# Fitting antibody loops to an acidic and nonpolar surface

The target site on plasmid stabilisation protein mixes two kinds of chemistry. Its helices carry acidic side chains, which need water or polar partners, close to nonpolar side chains that favor burial. The binder, an antibody Fv, has to cover the nonpolar surface without leaving charged groups stranded.

Target sequence: MTYEVIITPEAEQQIINLHRYITEKAGNVIADNYANALLDYLDGFSTFPHRGNKRDDIRQGMRVTHFRHRTIIAFAVDSRKVFIVGIYHGGQSYETDFL

Starting Fv: VH: QVQLVQSGAEVKKPGSSVKVSCKASGGNFSKAEMSWVRQAPGQGLEYLGTIRPFVLATRYNQKFKGRVTITADKSTSTAYMELSSLRSEDTAVYYCARLPDGRLSGDNDSYWGQGTMVTVSS VL: DVVMTQSPLSLPVTLGQPASISCRSSQSLQKSPGINYLYWFQQRPGQSPRRLIYKASNRDSGVPDRFSGSGSGTDFTLKISRVEAEDVGVYYCMQGVQQPLTFGQGTKLEIK

A model of the two together, with the target as the first chain:
Amino acid sequence: MTYEVIITPEAEQQIINLHRYITEKAGNVIADNYANALLDYLDGFSTFPHRGNKRDDIRQGMRVTHFRHRTIIAFAVDSRKVFIVGIYHGGQSYETDFL
Amino acid sequence: QVQLVQSGAEVKKPGSSVKVSCKASGGNFSKAEMSWVRQAPGQGLEYLGTIRPFVLATRYNQKFKGRVTITADKSTSTAYMELSSLRSEDTAVYYCARLPDGRLSGDNDSYWGQGTMVTVSS
Amino acid sequence: DVVMTQSPLSLPVTLGQPASISCRSSQSLQKSPGINYLYWFQQRPGQSPRRLIYKASNRDSGVPDRFSGSGSGTDFTLKISRVEAEDVGVYYCMQGVQQPLTFGQGTKLEIK
Repeated sequence: MTYEVIITPEAEQQIINLHRYITEKAGNVIADNYANALLDYLDGFSTFPHRGNKRDDIRQGMRVTHFRHRTIIAFAVDSRKVFIVGIYHGGQSYETDFL
Repeated sequence: QVQLVQSGAEVKKPGSSVKVSCKASGGNFSKAEMSWVRQAPGQGLEYLGTIRPFVLATRYNQKFKGRVTITADKSTSTAYMELSSLRSEDTAVYYCARLPDGRLSGDNDSYWGQGTMVTVSS
Repeated sequence: DVVMTQSPLSLPVTLGQPASISCRSSQSLQKSPGINYLYWFQQRPGQSPRRLIYKASNRDSGVPDRFSGSGSGTDFTLKISRVEAEDVGVYYCMQGVQQPLTFGQGTKLEIK
């Protein structure tokens, strides 16, 4: 069973911002590697969408998981689709975005 | 319907560089991965690298990293591949293509440019 | 690098007869249960390649149903149930599990 992975416009912008942040701190090569690895990880939701922890306490149907310790992925599974709704890095709070 | 249209054939001397363009029409350029593949005369296919235009993140085949530079211009929906320090063994047709790159966006579309012949001769 | 090995490299076939092309990888192409990152391409003479099969067994839109892909792990097969004249060309397998993306050597299909 395969799910369609959809990255929302807000999450796309957060990935763009993350890439820019890592470029500034560590250079383009490290930033490209990180962004590509994150995108590959998001692709894995197509076969294993029910990972991470349910956070219905923040928003009904929301889940979160971690990528490489410092990146939090907020997502929701609906029908045969996985919506990547937020990407947070470096201890950014995601709870206020969904209250 | 997506089309990929590449720049014209080039004849180059050893030691020079070549930059091949690939203009996309139709579809969403920012969300499309763009890969480069070459084929020497009578030979098979060889992957060079990929760019993801919305973050401009690149991946290179390590065999070519240091000589290959892949870029994109979102405003013109155009990807570029530049190969430097050319040698006679770089003579090939260079293709831009949408290839699966471990990505599973649910997008089943696959399309290739018409190819660009690059001839390196002294 | 993942090494992709095709056999045969040359495949003469009589019109209307079946054809079968093998592709073997040096590493498993399965990252997820049931998902094999193996792709088949056709390159007709003088043309750009086109994808026939994605993820080992899924036919692309517009590809005739006489083409089928099967296999898992390290062993994969492309089959053509009844070869037609338009099937002449070179067939490549490619893995999408690990960078760099790598192709098999190609199988040249010819009508005898």

All structures and binding effects described here are computed, and none has been tested by experiment. Numbering is sequential along each chain, and binder residues are marked VH or VL.

In the starting model, VH Lys31 pairs with target Glu12, while VH Arg52 and VH Arg59 pair with target Asp40. VH Phe54 and VH Val55 lie against the patch around target Ile15, VH Leu104 meets target Asp43, and VL reaches target Thr47 and Phe48. Each candidate is made from the best design so far, called the baseline, and is compared with it.

## VH phenylalanine 54 to threonine

This replacement is predicted to diminish binding, and the baseline stands. The ring of VH Phe54, in CDR-H2, rests against target Glu12, Ile15 and Leu39. Threonine is probably too short to span that surface, although the candidate cannot be placed reliably enough to describe its contacts.

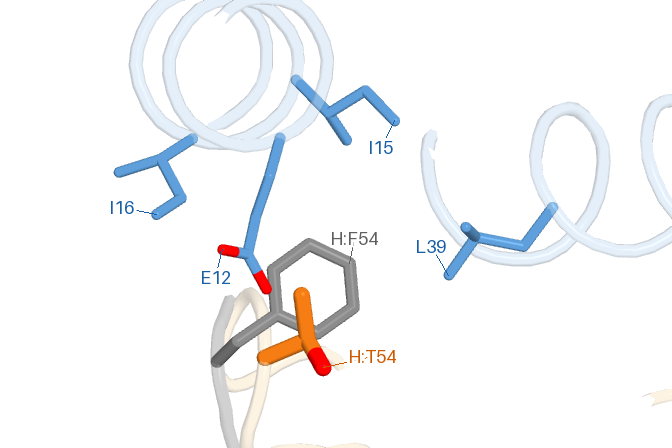
VH phenylalanine 54 to threonine, with the old side chain in gray, the new one in orange, and target Glu12, Ile15, Ile16 and Leu39 in blue. These views use one predicted model apiece and draw its polar contacts as dashes; the text counts only contacts that most of the models share.

## VH arginine 103 to tyrosine

The predicted effect is positive, so VH Tyr103 enters the baseline. Arginine at this CDR-H3 position only grazes target Leu39, Asp40 and Asp43, forming no salt bridge despite its charge. Tyrosine lies against target Asp43 and hydrogen-bonds to it through its own backbone. The ring may help seat the loop better than a flexible, unpaired arginine does.

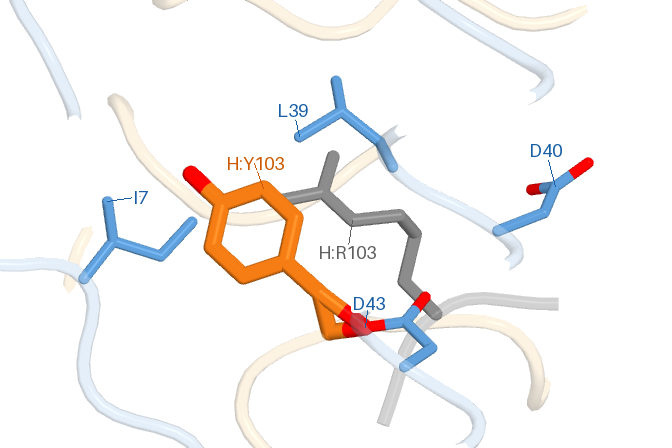
VH arginine 103 to tyrosine, with target Ile7, Leu39, Asp40 and Asp43.

## VH glycine 102 to serine

Serine is predicted to stabilize the complex and is carried forward with VH Tyr103. Old and new residues alike only brush target Asp43, so the contacts do not explain the gain. One possibility is that serine, with less backbone freedom than glycine, steadies CDR-H3.

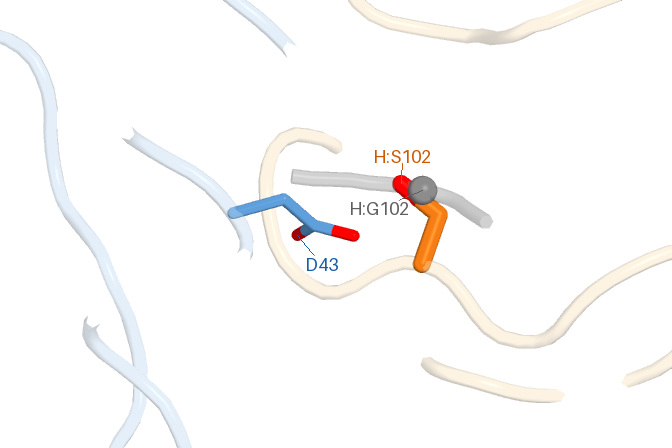
VH glycine 102 to serine, beside target Asp43.

## VH phenylalanine 54 to glycine

Here the predicted effect is strongly negative, and phenylalanine stays. In the baseline its ring covers target Glu12, Ile15, Ile16 and Leu39, whereas glycine scarcely reaches Glu12 and Ile16. The salt bridge from VH Lys31 to target Glu12 also disappears, suggesting that the ring supports neighboring interactions as well as burying nonpolar surface.

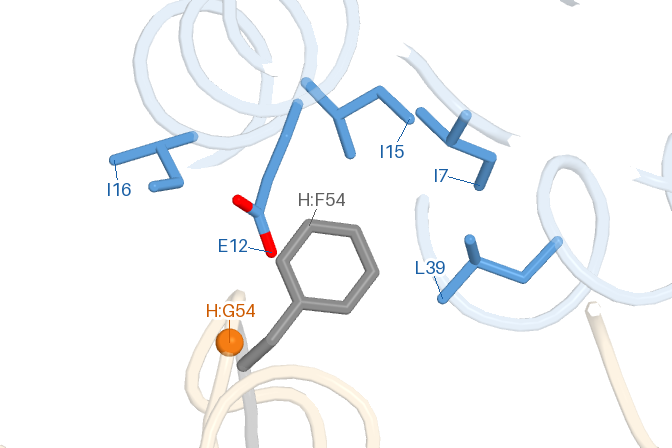
VH phenylalanine 54 to glycine, with target Ile7, Glu12, Ile15, Ile16 and Leu39.

## VH leucine 104 to isoleucine

Predicted binding is essentially unchanged, and the baseline keeps leucine. VH Leu104, in CDR-H3, nestles among target Val5, Ile7, Leu39, Leu42 and Asp43. Isoleucine loses the Leu42 contact but bonds to Asp43 through its backbone. Hydrogen bonds also appear from VH Lys31 to the backbone of target Ile7 and from VH Ser102 to target Asp43, with no net benefit. The site seems to accept either aliphatic shape.

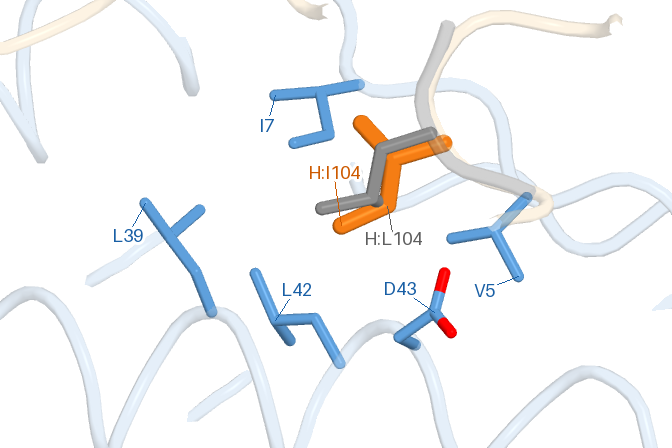
VH leucine 104 to isoleucine, among target Val5, Ile7, Leu39, Leu42 and Asp43.

## VL serine 32 to glutamine

The predicted effect is neutral, so serine remains. Both residues sit against target Phe48 from CDR-L1. Glutamine's longer reach and amide group find no additional partner, which may be why they bring no advantage.

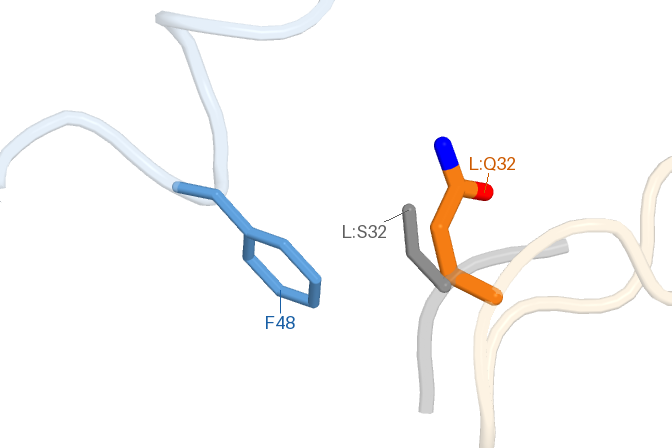
VL serine 32 to glutamine, beside target Phe48.

## VH lysine 31 to histidine

Histidine leaves predicted binding about level and is not adopted. VH Lys31, in CDR-H1, lies along target Glu12 and forms a salt bridge with it. Histidine offers a hydrogen bond instead, and VH Ser102 gains one to target Asp43. A well-placed donor can apparently stand in for the charge pair.

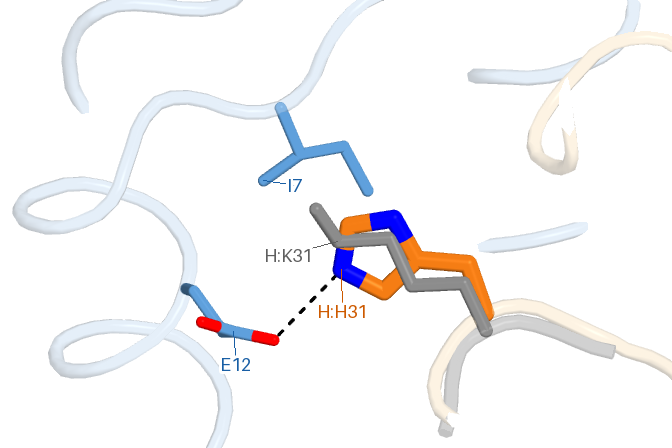
VH lysine 31 to histidine, with target Ile7 and Glu12.

## VH arginine 52 to tyrosine

This replacement is predicted to destabilize the complex severely and is set aside. VH Arg52, in CDR-H2, hydrogen-bonds to the backbone and side chain of target Asn36, leans on Leu39 and forms a salt bridge with Asp40. The tyrosine candidate has no dependable modelled arrangement. A rigid, neutral ring probably cannot reproduce arginine's combination of charge and multiple donors.

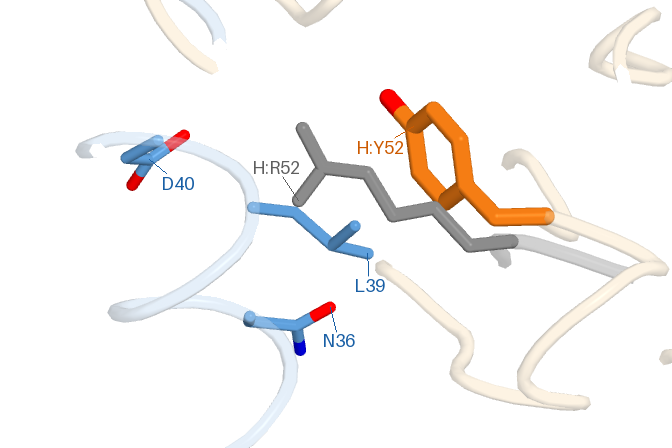
VH arginine 52 to tyrosine, with target Asn36, Leu39 and Asp40.

## VH leucine 104 to lysine

Lysine is predicted to diminish binding sharply, so leucine is retained. Leucine's packing against target Val5, Ile7, Leu39, Leu42 and Asp43 dwindles to a glancing contact with Val5. VH Tyr103 trades target Ser46 for Leu39, and VL Ser32 gains a hydrogen bond to target Thr47. Since isoleucine is tolerated, the likely problem is a charged group in a largely nonpolar patch, even with an aspartate nearby.

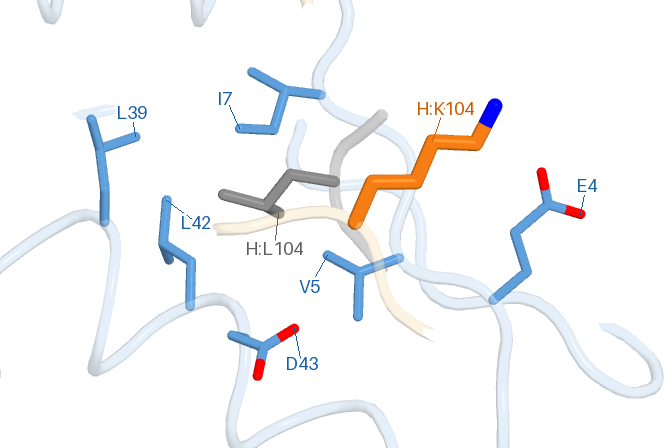
VH leucine 104 to lysine, with target Glu4, Val5, Ile7, Leu39, Leu42 and Asp43.

## VL serine 32 to glycine

The predicted effect is negative, leaving the baseline as it is. Serine touches target Phe48, but glycine holds no consistent contact with the target. Together with the neutral glutamine result, this suggests that having a side chain against the ring matters more than its length.

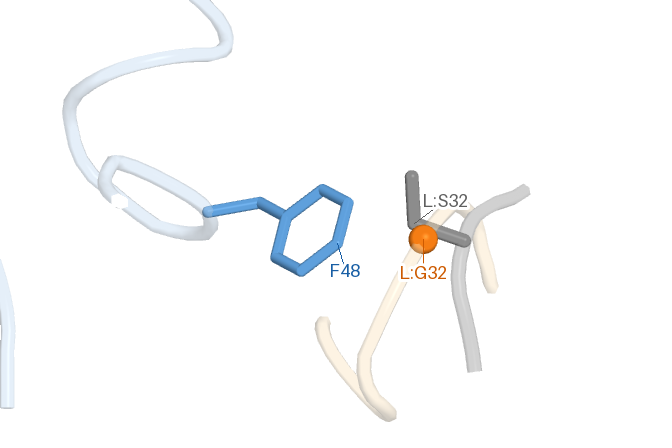
VL serine 32 to glycine, beside target Phe48.

## VH tyrosine 103 to glutamate

Glutamate is predicted to destabilize the complex greatly, and tyrosine stays. In the current baseline, VH Tyr103 rests on target Ser46 and keeps its backbone hydrogen bond to target Asp43. The candidate's placement is too uncertain to assign contacts, but repulsion from target Asp40 and Asp43 is a plausible cause.

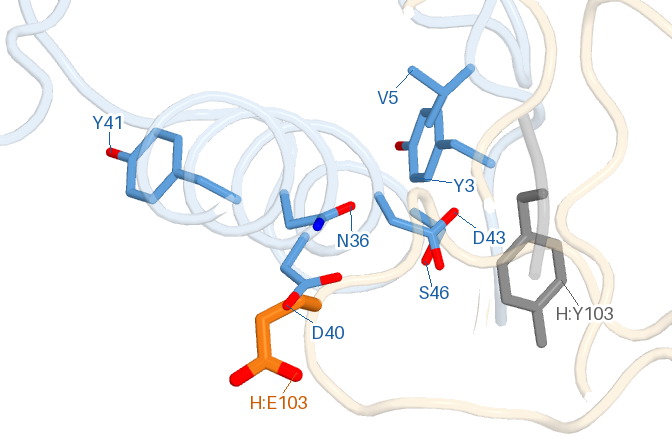
VH tyrosine 103 to glutamate, overlaid on the baseline pose, with target residues including Asp40, Asp43 and Ser46.

## VH valine 55 to leucine

This replacement is predicted to diminish binding and is dropped. Both side chains meet target Ile15 and Ile16 from CDR-H2, so the contacts offer no clear explanation. Valine's compact shape may simply fit better between loop and helix.

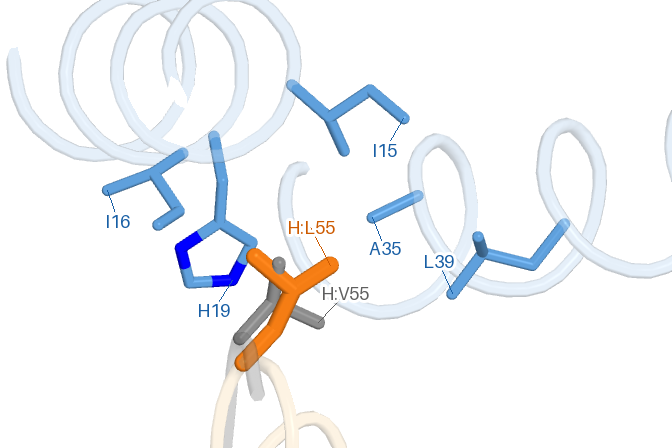
VH valine 55 to leucine, with target Ile15, Ile16, His19, Ala35 and Leu39.

## VH lysine 31 to serine

With serine, the predicted effect is strongly negative, and lysine is kept. The packing and salt bridge with target Glu12 vanish, and no lasting contact replaces them. Serine can donate a hydrogen bond, as histidine does, but it is probably too short to deliver one here.

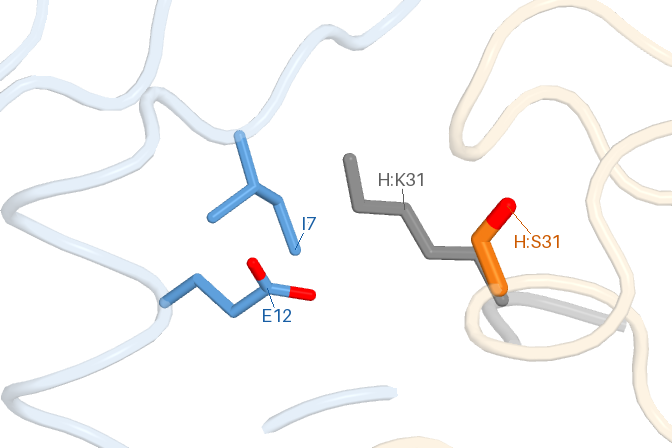
VH lysine 31 to serine, with target Ile7 and Glu12.

## VH leucine 56 to glycine

Glycine is predicted to boost binding and joins VH Ser102 and VH Tyr103 in the baseline. Neither residue does more than skim target Asp32, but neighboring VH Val55 shifts its packing from target Ile16 to His19. Direct contacts do not account for the gain; glycine may let CDR-H2 adopt a more comfortable backbone shape.

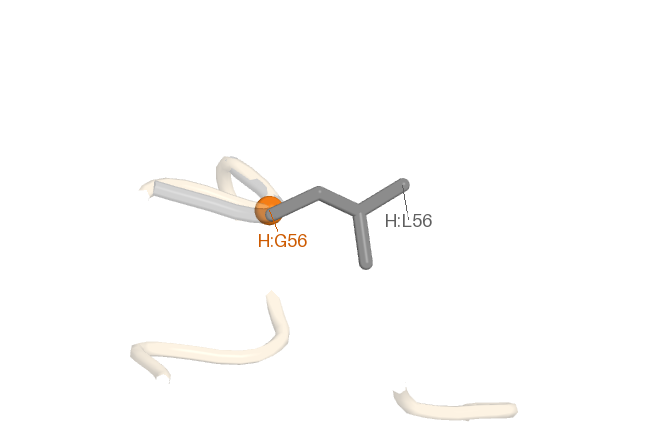
VH leucine 56 to glycine, with no target residue near enough to be drawn.

## VH phenylalanine 54 to tryptophan

Tryptophan is predicted to destabilize the complex, so the baseline holds. Both rings contact target Glu12, Ile15, Ile16 and Leu39. Elsewhere, VH Lys31 loses its contact with target Ile7, VH Tyr103 gains packing against target Asp43, and VL Ser32 meets target Thr47. VH Glu33 also no longer sits close to the like charge of target Asp40. These mixed changes do not settle the cause, though the larger ring may fit less well.

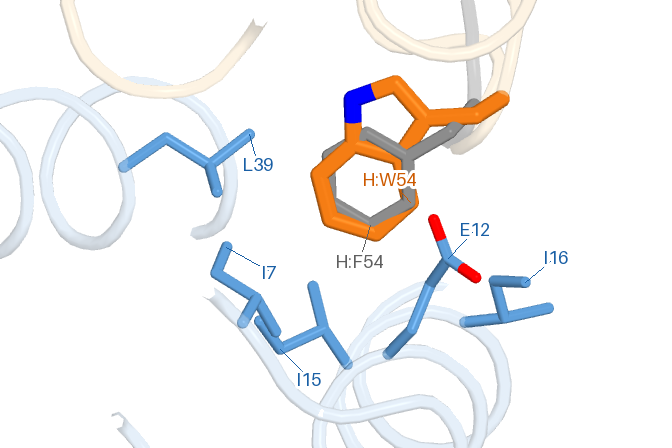
VH phenylalanine 54 to tryptophan, with target Ile7, Glu12, Ile15, Ile16 and Leu39.

## VH arginine 52 to asparagine

This candidate is predicted to diminish binding greatly and is not kept. Asparagine hardly reaches target Asn36 and Leu39, giving up arginine's hydrogen bond and packing there and its salt bridge to Asp40. VH Lys31 loses packing against target Ile7 and Glu12, as does VH Phe54 against target Ile16. New contacts from VH Val55 to target Ile15 and Ile16, and a hydrogen bond from VL Ser32 to target Thr47, do not compensate. As with tyrosine, polarity alone seems insufficient.

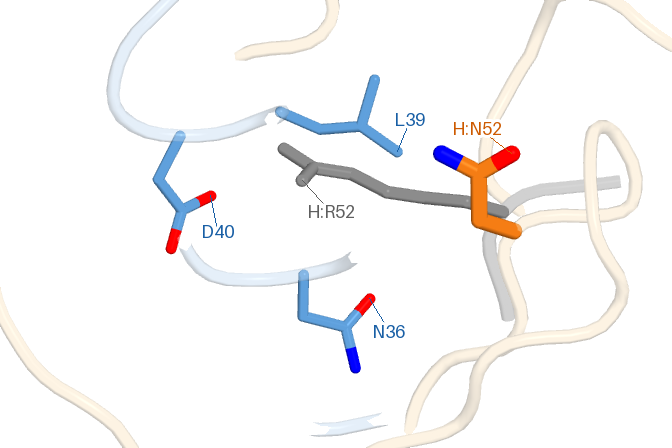
VH arginine 52 to asparagine, with target Asn36, Leu39 and Asp40.

## The resulting design

The best design carries three VH replacements: leucine 56 to glycine, glycine 102 to serine and arginine 103 to tyrosine. Relative to the start, their combined predicted effect is strongly positive, and the interface is modelled with confidence.

Final Fv: VH: QVQLVQSGAEVKKPGSSVKVSCKASGGNFSKAEMSWVRQAPGQGLEYLGTIRPFVGATRYNQKFKGRVTITADKSTSTAYMELSSLRSEDTAVYYCARLPDSYLSGDNDSYWGQGTMVTVSS VL: DVVMTQSPLSLPVTLGQPASISCRSSQSLQKSPGINYLYWFQQRPGQSPRRLIYKASNRDSGVPDRFSGSGSGTDFTLKISRVEAEDVGVYYCMQGVQQPLTFGQGTKLEIK

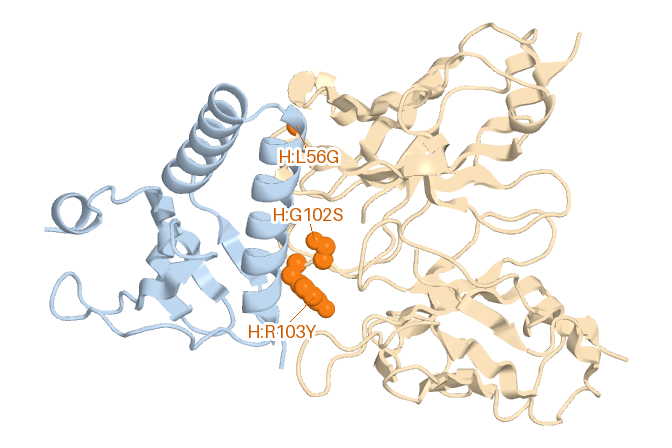
The whole final complex, with the target in pale blue, the binder in pale orange and the side chains that differ from the start as orange spheres.

## What this target wants from a binder

The predictions favor nonpolar side chains of fitting size: phenylalanine at VH 54 against target Ile15, Ile16 and Leu39, leucine or isoleucine at VH 104 near target Val5 and Leu39, and valine over leucine at VH 55.

For the target's acids, they favor partners that can reach. Target Asp40 is best served by arginine at VH 52, alongside the unvaried VH Arg59, while target Glu12 accepts lysine or histidine at VH 31. Near target Asp43, tyrosine at VH 103 is preferred to either charged residue tried. In supporting positions, the models favor glycine at VH 56, serine at VH 102, and serine or glutamine at VL 32 against target Phe48.

The largest predicted penalties come from removing the VH 54 side chain, replacing VH Arg52, shortening VH 31 to serine, placing lysine at VH 104 or bringing glutamate to VH 103. Although the surface is acidic, positive charge appears useful only where it can pair directly with a carboxylate.